# Fitting a nanobody to an acidic pocket beside a greasy helix

The target is a bacterial polymerase beta nucleotidyltransferase domain-containing protein, and the binder is a nanobody. Nucleotidyltransferases of this family typically use acidic residues to hold catalytic metal ions, and the site shows that character: Asp39, Asp41 and Asp71 sit close together. Beside them runs a helix with an oily face, including Val52, Val53, Phe56, Leu60 and Ile63, with Leu73 on a neighboring strand. A binder therefore has to satisfy negative charge and cover nonpolar surface within a small area.

No lab measurement stands behind what follows: the structures are computed, and each effect is called from a structure prediction model's own view of the interface. Residues are counted sequentially along each chain, not by an antibody numbering scheme.

Target sequence: MDALDVVLRELRPILQARRARAAYLIGSRARGTAHSTSDIDLIIVAESERPVVERFKDYLAAIVASPVGVDLLVYTPDEFDRMVAEKQPFLAHALDGAKLVYEG

Starting nanobody: QVQLVETGGGLVQPGGSLRLSCTASGFTKSIGTMTWYRQAPGKQRELVAVIFISFGIANYTDSVRGRFTISRDNTKNMVYLQMNSLKPEDTAVYYCNVNGASSWGQGTQVTVSS

Backbone model:
């Protein structure tokens, strides 16, 4: 079973339970330059009551289940929309070539 | 199983600097996320900084932003926390963590006192 399939299988019920707006695959796997052992890089757009530094904790089941490393960033819808409007450099680069893998 | 060893703590005057190191071993998969936590006496362990290895991006709690820098040595399985402009309220035992694992090392004591 492909590593991305494992992660998405574990991630989907969490995203549904938290009423996430979207999840994007980014980085080398989204751009098609990844090897089978490459990390899985994700941006999740969902409401959160946690400080940004702690939000990944809500998705630990998917991170732990992965056969490879997972980098998982969570932004609220308001934060995401503002960063897009401002052309925030990290997000603009990350979303270039991103693939939508979940839509709420 | 993952093993974590924190070093670099010590006694320092306010305004001083320390550099903490975390060596992580025993991995069966790649490292995606590394974090630093701290715990002061009588308080809950709190997250201080996180680095997302693939993105090369770091996030910090507000109380340390601008003073602490988390970084990684790609050639050694090591993560650092550079702590500048230290304050008495930074006094705590500092712990690192990898990929959100539930196991912890012994930590390293940082004491900021005149």
């Amino acid at each position: 079973m492909d590593a991305l399939d494992v992660v998405l299988r574990e991630l989907r019920p969490i995203l549904q339970a938290r009423r996430a707006r979207a999840a994007y695959l980014i980085g080398s796997r989204a751009r098609g330059t990844a090897h089978s052992t490459s990390d899985i890089d994700l941006i999740i757009v969902a409401e959160s009551e946690r400080p940004v530094v702690e939000r990944f904790k809500d998705y630990l089941a998917a991170i732990v289940a992965s056969p490879v490393g997972v980098d998982l960033l969570v932004y609220t819808p308001d934060e995401f929309d503002r960063m897009v409007a401002e052309k925030q450099p990290f997000l603009a680069h990350a979303l270039d070539g991103a693939k939508l893998v979940y839509e709420g | 199983q993952v093993q974590l060893v924190e070093t670099g703590g010590g006694l320092v005057q306010p305004g001083g600097s320390l550099r903490l190191s975390c060596t992580a071993s025993g991995f069966t998969k790649s490292i995606g996320t590394m974090t630093w936590y701290r715990q002061a006496p009588g308080k809950q362990r709190e997250l201080v900084a996180v680095i997302f290895i693939s993105f090369g991006i770091a996030n910090y709690t507000d109380s340390v932003r601008g003073r602490f820098t988390i970084s990684r040595d790609n050639t050694k399985n090591m993560v650092y926390l550079q702590m500048n402009s230290l304050k008495p309220e930074d006094t705590a035992v500092y712990y690192c963590n990898v990929n959100g694992a539930s196991s912890w090392g012994q930590g390293t004591q940082v004491t900021v006192s005149s």

Each round tests one or two substitutions on the template, meaning the best design so far. The template changes only when a variant is predicted to improve on it.

Round 1. The substitutions are G32A in the first binding loop (CDR1) and S54I in the second (CDR2). The model cannot place the starting nanobody reliably, so the old contacts of Gly32 and Ser54 are unknown. Following G32A and S54I, the complex with the target is predicted to be less stable, and the template stays as it was. The variant has no dependable placement either, so there are no contacts to explain the drop.

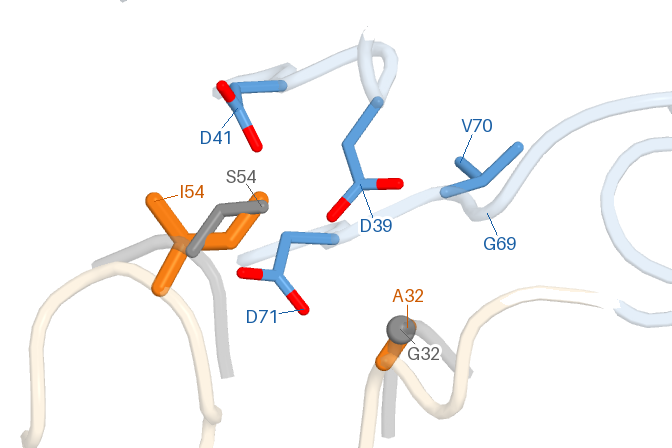
The old side chains are gray, the new ones from G32A and S54I orange, and the target's Asp39, Asp41, Gly69, Val70 and Asp71 blue. These views use one predicted model apiece and draw its polar contacts as dashes; some don't hold up in repeat predictions, and the text doesn't count them.

Round 2. N59F replaces a polar asparagine near the end of CDR2 with a large aromatic residue. What Asn59 touched is again unknown. The sequence containing N59F is predicted to bind the target more tightly, and it becomes the template. Phe59 now rests against the target's Val52, Val53 and Leu73. A likely reason is that a large nonpolar side chain suits this oily patch better than a polar one.

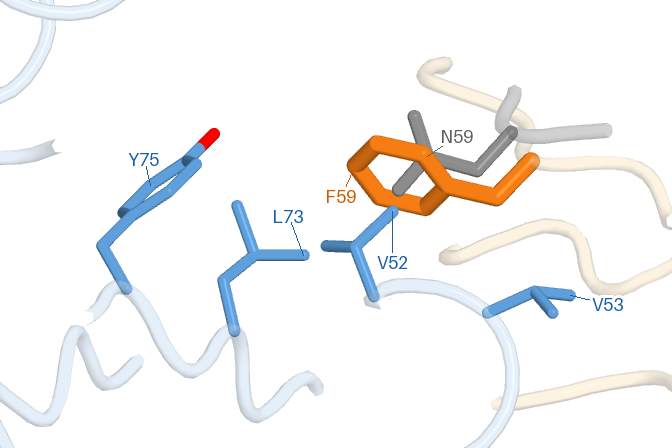
N59F, shown with the target's Val52, Val53, Leu73 and Tyr75.

Round 3. F55I swaps one nonpolar CDR2 residue for a smaller one. Phe55 lies against the target's Ile26, Asp41, Asp71, Leu73 and Phe90, and its backbone hydrogen-bonds to Asp71. The binder bearing F55I is predicted to outperform the running best, so Ile55 is carried forward. Ile55 keeps every one of those contacts. Next to it, Ser54 gives up side-chain hydrogen bonds to Asp39 and Asp71 and settles against Asp39 instead. These contacts do not explain the gain.

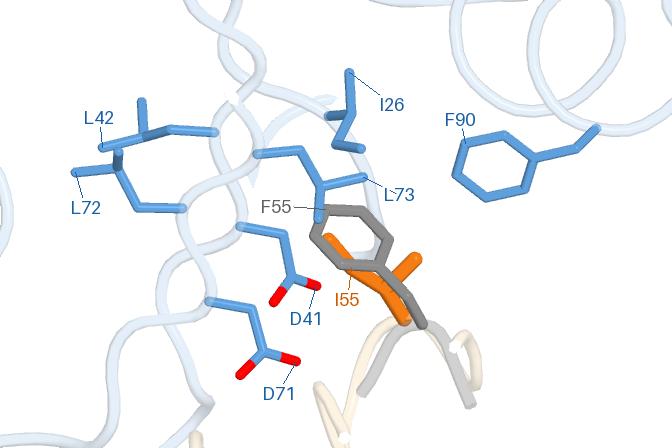
F55I, shown with the target's Ile26, Asp41, Leu42, Asp71, Leu72, Leu73 and Phe90.

Round 4. T33I in CDR1 is paired with F52Y in CDR2. Thr33 uses its side chain to hydrogen-bond to Asp71 and to the backbone of Val70, while Phe52 lies against Phe56, Asp71, Leu72 and Leu73. Following T33I and F52Y, the complex is predicted to be far more stable, and both substitutions join the template. Ile33 now meets Phe56, and Tyr52 keeps Asp71 and Leu73. The binder's Leu47 also reaches Glu54 and Lys57, though Ile55 loses Ile26. Nonpolar contact between Ile33 and Phe56 may contribute, but the pair was tested together and the credit cannot be divided.

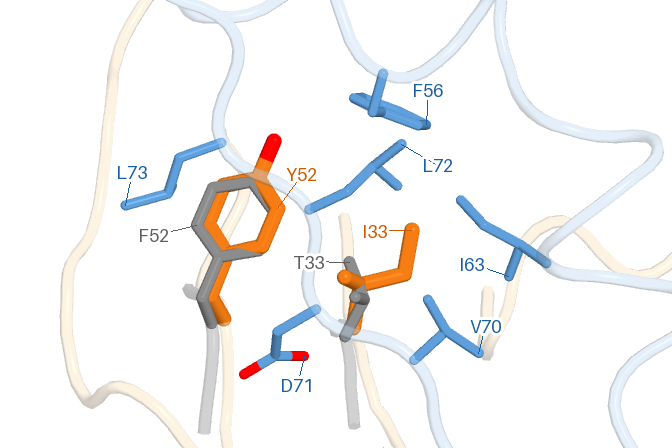
T33I and F52Y, shown with the target's Phe56, Ile63, Val70, Asp71, Leu72 and Leu73.

Round 5. G32F and S54E both enlarge small residues. Gly32 makes only slight contact with Gly69, Val70 and Asp71. Ser54 sits against Asp39, hydrogen-bonds to Asp41 through its side chain, and reaches Asp71 through its backbone. The sequence containing G32F and S54E is predicted to bind the target much more loosely, and the template is kept. The model no longer finds a reliable placement. Glutamate's negative charge would probably be unwelcome among three aspartates, although the bulk of Phe32 could also be to blame.

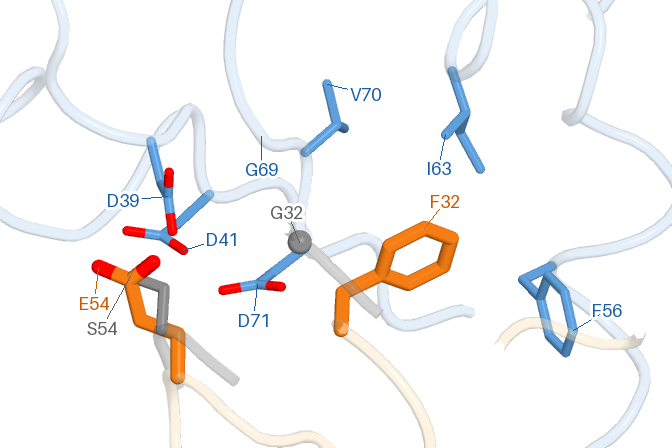
G32F and S54E, shown with the target's Asp39, Asp41, Phe56, Ile63, Gly69, Val70 and Asp71.

Round 6. F59L returns to the position that rests on Val52, Val53 and Leu73, trading an aromatic ring for a smaller nonpolar side chain. The binder bearing F59L is predicted to perform like the running best, and the template does not change. Leu59 still covers Val52 and Val53 but misses Leu73. The binder's Val50 also loses Val53, and its Ile57 loses Leu73. Nonpolar character seems to matter more here than an aromatic ring.

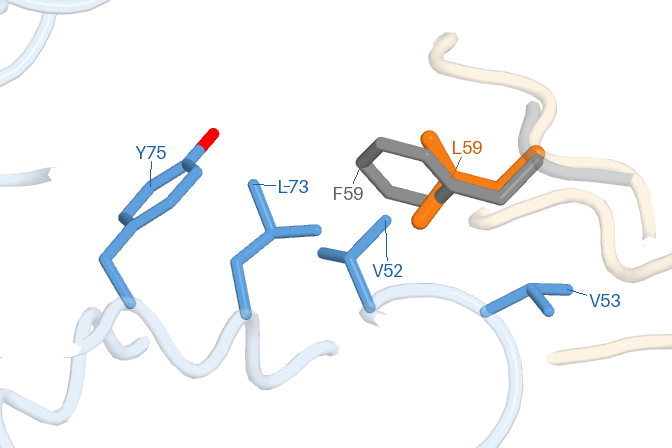
F59L, shown with the target's Val52, Val53, Leu73 and Tyr75.

Round 7. K29M and S30H are neighbors in CDR1. The side chain of Lys29 hydrogen-bonds to the backbone of Ile63, Val64 and Ser66 and lies along Pro67 and Val68. Ser30 hydrogen-bonds to Asp39 and to the backbone of Gly69. Following K29M and S30H, the complex is predicted to be far less stable, so neither is kept. Met29 finds no lasting contact, and His30 turns to Thr37. Methionine has neither lysine's charge nor its hydrogen-bonding ability, which may hurt, but the two changes cannot be separated.

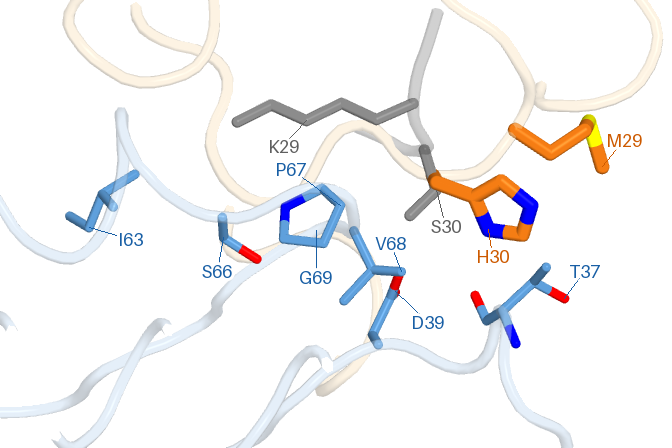
K29M and S30H, shown with the target's Thr37, Asp39, Ile63, Ser66, Pro67, Val68 and Gly69.

Round 8. I53M and F59M put methionine at two CDR2 positions. Ile53 contacts the target only through a backbone hydrogen bond to Asp71, and Phe59 covers Val52, Val53 and Leu73. The sequence containing I53M and F59M is predicted to bind with unchanged tightness, and the template stays. Met53 keeps the backbone bond. Met59 keeps both valines but not Leu73, and the binder's Val50 and Ile57 again lose Val53 and Leu73. Another flexible nonpolar side chain appears adequate at position 59.

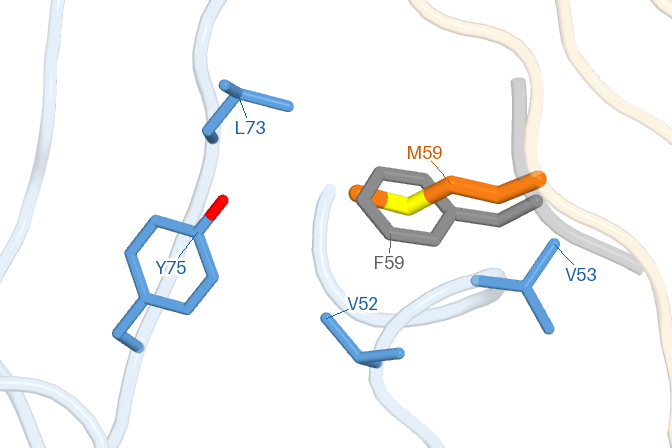
F59M from the round pairing it with I53M, shown with the target's Val52, Val53, Leu73 and Tyr75.

Round 9. S30A removes a hydroxyl in CDR1, and I55S introduces one in CDR2. Ser30 bonds to Asp39 and the backbone of Gly69. Ile55 lies against Asp41, Asp71, Leu73 and Phe90, with its backbone bonded to Asp71. The binder bearing S30A and I55S is predicted to fall far below the running best, and the template is retained. Ala30 touches Val68, while Ser55 keeps only a side-chain hydrogen bond to Asp71. Lys29 also loses part of its grip. Small, polar Ser55 probably covers Leu73 and Phe90 poorly, but the result belongs to the pair.

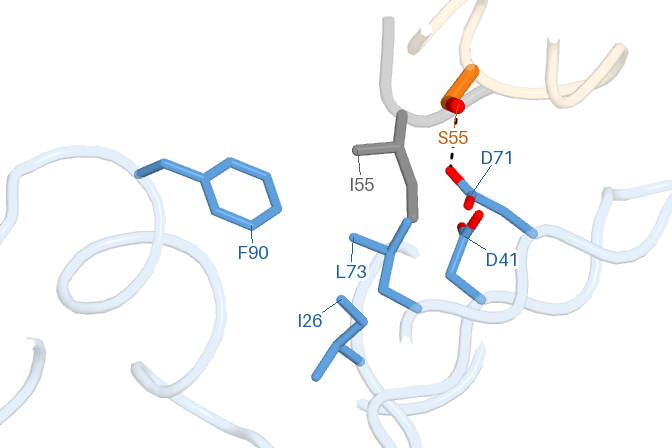
I55S from the round pairing it with S30A, shown with the target's Ile26, Asp41, Asp71, Leu73 and Phe90.

Round 10. G32T adds a side chain at the lightly touching glycine, and Y52N removes the aromatic ring that rests on Asp71 and Leu73. Following G32T and Y52N, the complex is predicted to be far less stable, and the template holds. No dependable placement remains, so there are no new contacts to read. Asparagine is smaller and more polar than tyrosine, a plausible handicap beside Leu73, but Thr32 may share the blame.

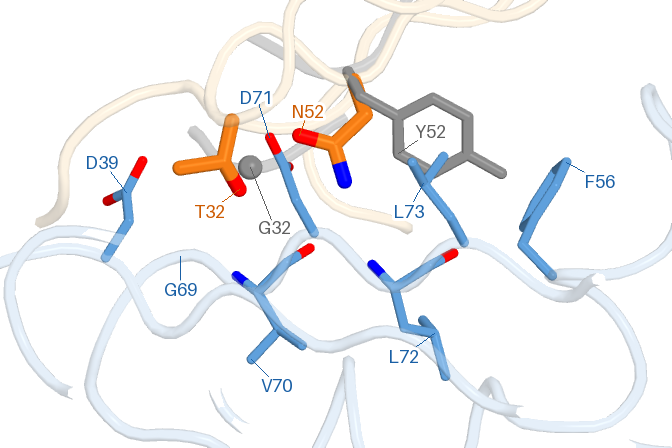
G32T and Y52N, with the variant laid onto the earlier design's pose, shown with the target's Asp39, Phe56, Gly69, Val70, Asp71, Leu72 and Leu73.

Round 11. K29S changes Lys29 alone, the residue that bonds to the backbone of Ile63, Val64 and Ser66 and lies along Pro67 and Val68. The sequence containing K29S is predicted to bind the target more loosely, so lysine stays. Ser29 only grazes Pro67 and Val68, while Ser30 gains a backbone-to-backbone hydrogen bond with Gly69. Serine is probably too short to replace lysine's reach.

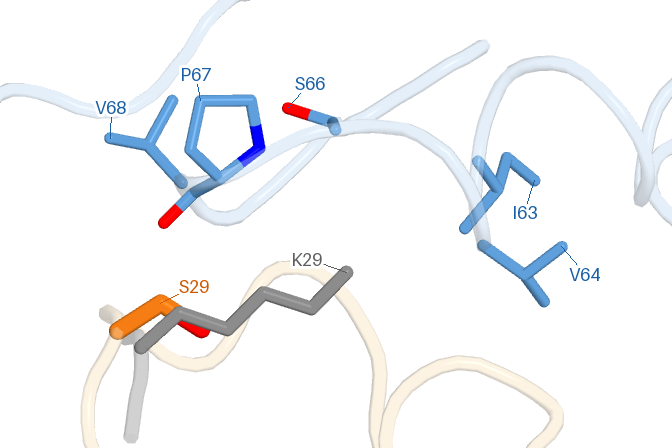
K29S, shown with the target's Ile63, Val64, Ser66, Pro67 and Val68.

Round 12. I53N and S54Q bring two amide side chains into CDR2. Ile53 offers its backbone bond to Asp71. Ser54 sits on Asp39, bonds to Asp41, and also reaches Asp71 through its backbone. The binder bearing I53N and S54Q is predicted to perform like the running best, and the template is unchanged. Both backbone bonds to Asp71 survive, and Gln54 hydrogen-bonds to Asp39 instead of Asp41. An uncharged polar side chain seems compatible with these acids.

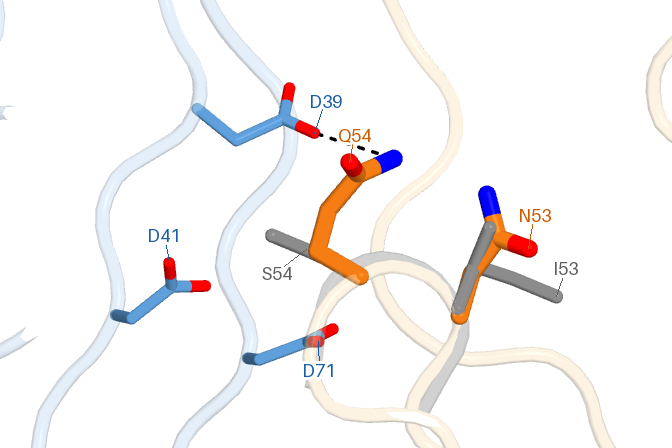
I53N and S54Q, shown with the target's Asp39, Asp41 and Asp71.

Round 13. F59N is paired with G100S in the third binding loop (CDR3). Phe59 covers Val52, Val53 and Leu73, and Gly100 lightly touches Leu60 and Val64. Following F59N and G100S, the complex is predicted to be less stable, and neither is adopted. Asn59 still meets the two valines but not Leu73, and Ser100 brushes Phe56 and Leu60. Polar Asn59 is a likely weak point, though this pair alone cannot show it.

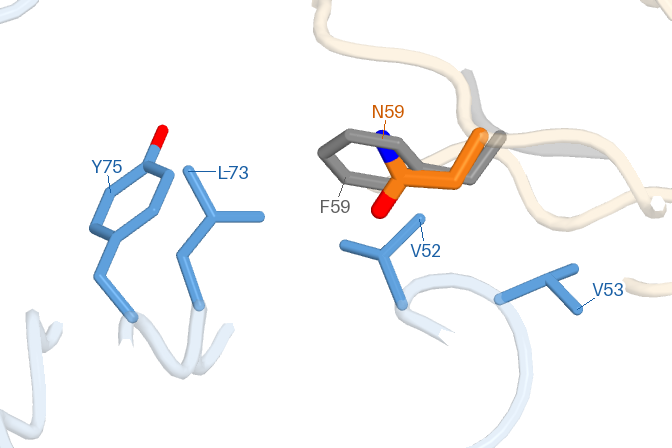
F59N from the round pairing it with G100S, shown with the target's Val52, Val53, Leu73 and Tyr75.

Round 14. S54P acts alone on the serine that touches Asp39, bonds to Asp41 and reaches Asp71 through its backbone. The sequence containing S54P is predicted to bind the target much more loosely, and serine remains. The model loses its reliable placement. Proline has no polar side chain to offer the aspartates, which may be part of the problem.

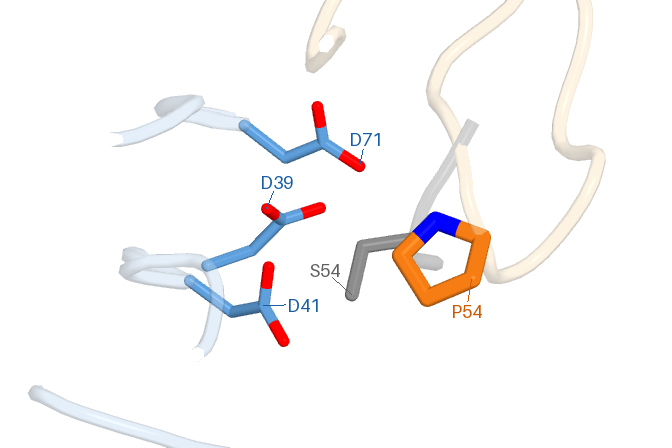
S54P, with the variant laid onto the earlier design's pose, shown with the target's Asp39, Asp41 and Asp71.

Round 15. F59N is now tested without a partner, again replacing the ring over Val52, Val53 and Leu73. The binder bearing F59N is predicted to underperform the running best, and Phe59 stays. Asn59 touches both valines but not Leu73, and Ser30 gains a backbone-to-backbone bond with Gly69. Asparagine's polarity is the likely drawback, since Leu59 also missed Leu73 without a predicted loss.

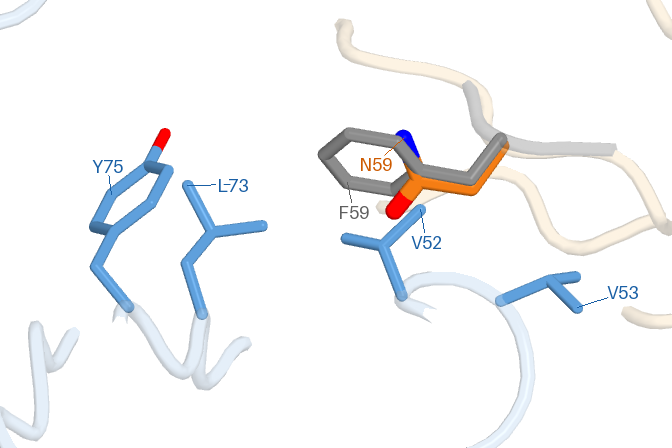
F59N as a single substitution, shown with the target's Val52, Val53, Leu73 and Tyr75.

Round 16. S30L removes the side chain that bonds to Asp39 and the backbone of Gly69, and I53H alters the residue whose backbone bonds to Asp71. Following S30L and I53H, the complex is predicted to be equally stable, and the template stands. Leu30 makes no lasting contact, and His53 keeps the backbone bond. Lys29 loses all its hydrogen bonds, while Ile55 gains Ile26 and Asn99 gains Ile63. Those new nonpolar contacts may offset the losses.

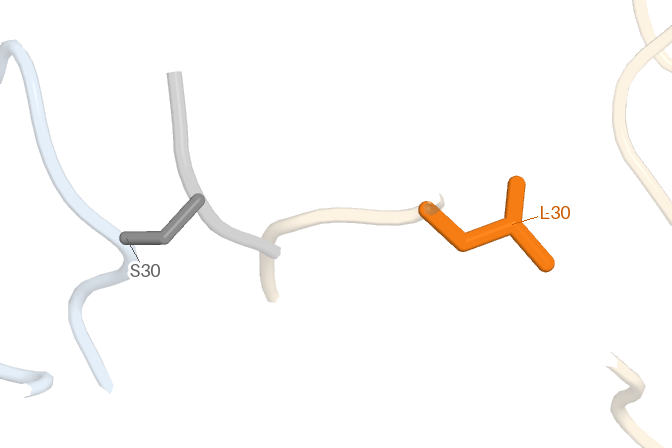
S30L from the round pairing it with I53H, with the old binder laid onto the new pose and no target residue close enough to be drawn.

Round 17. I33M exchanges one nonpolar CDR1 residue for a longer one at the position facing Phe56. The sequence containing I33M is predicted to bind with unchanged tightness, and Ile33 is kept. Met33 touches Phe56 and adds Ile63. Elsewhere, Lys29 loses its bond to Ile63, Val50 loses Phe56, and Ile53 loses its backbone bond to Asp71, while Ser30 gains one with Gly69. Either nonpolar side chain seems to suit this surface.

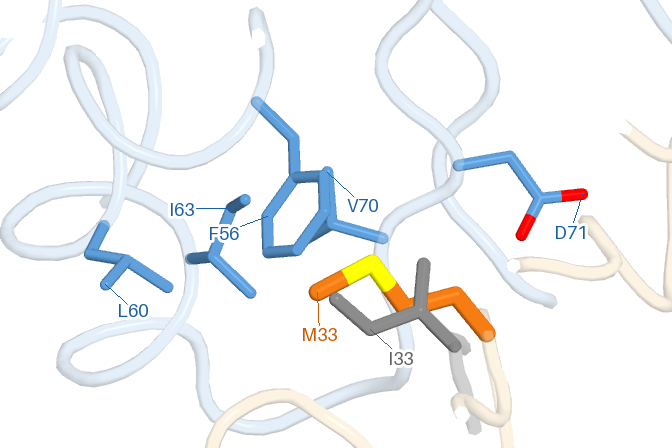
I33M, shown with the target's Phe56, Leu60, Ile63, Val70 and Asp71.

The overall best is the template from round 4, which carries T33I, F52Y, F55I and N59F. It is predicted to be far better than the starting nanobody, with a confidently placed interface.

Final nanobody: QVQLVETGGGLVQPGGSLRLSCTASGFTKSIGIMTWYRQAPGKQRELVAVIYISIGIAFYTDSVRGRFTISRDNTKNMVYLQMNSLKPEDTAVYYCNVNGASSWGQGTQVTVSS

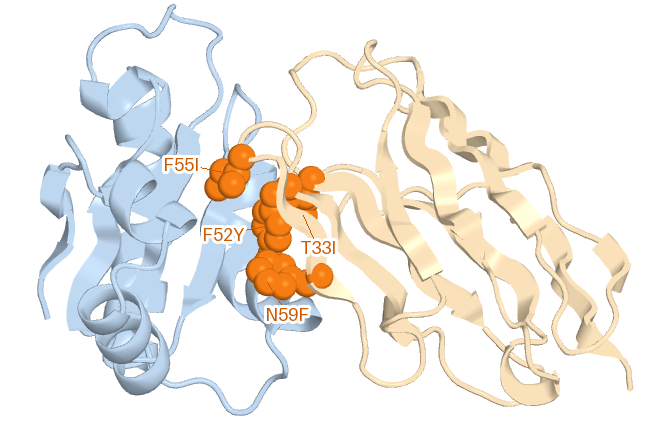
The whole final complex, with the target pale blue, the binder pale orange, and the side chains that differ from the start as orange spheres.

What does this target want from a binder? Over the oily helix and Leu73, the predictions favor nonpolar side chains. Position 59 accepts phenylalanine or leucine, and methionine in a pair, but asparagine costs it. Position 33 takes isoleucine or methionine equally well. Leu47, Val50 and Ile57, never altered here, add to the same nonpolar surface.

Near the aspartates, position 54 favors a small or uncharged polar residue. Serine works and glutamine is tolerated in a pair; proline is best avoided, and glutamate is suspect. Isoleucine is favored over phenylalanine at position 55, while serine there looks risky. Tyrosine at 52 belongs to the strongest design, and asparagine there is doubtful, but both were tested only alongside other changes.

Lysine at 29 is worth keeping: serine alone weakens the predicted binding. Its hydrogen bonds may not be essential, since they vanish in round 16 without a predicted loss. Position 53 works mainly through its backbone and tolerates varied side chains. Evidence at position 30 is mixed, and every replacement of Gly32 came in a pair that fared worse, so leaving that glycine alone is the cautious choice.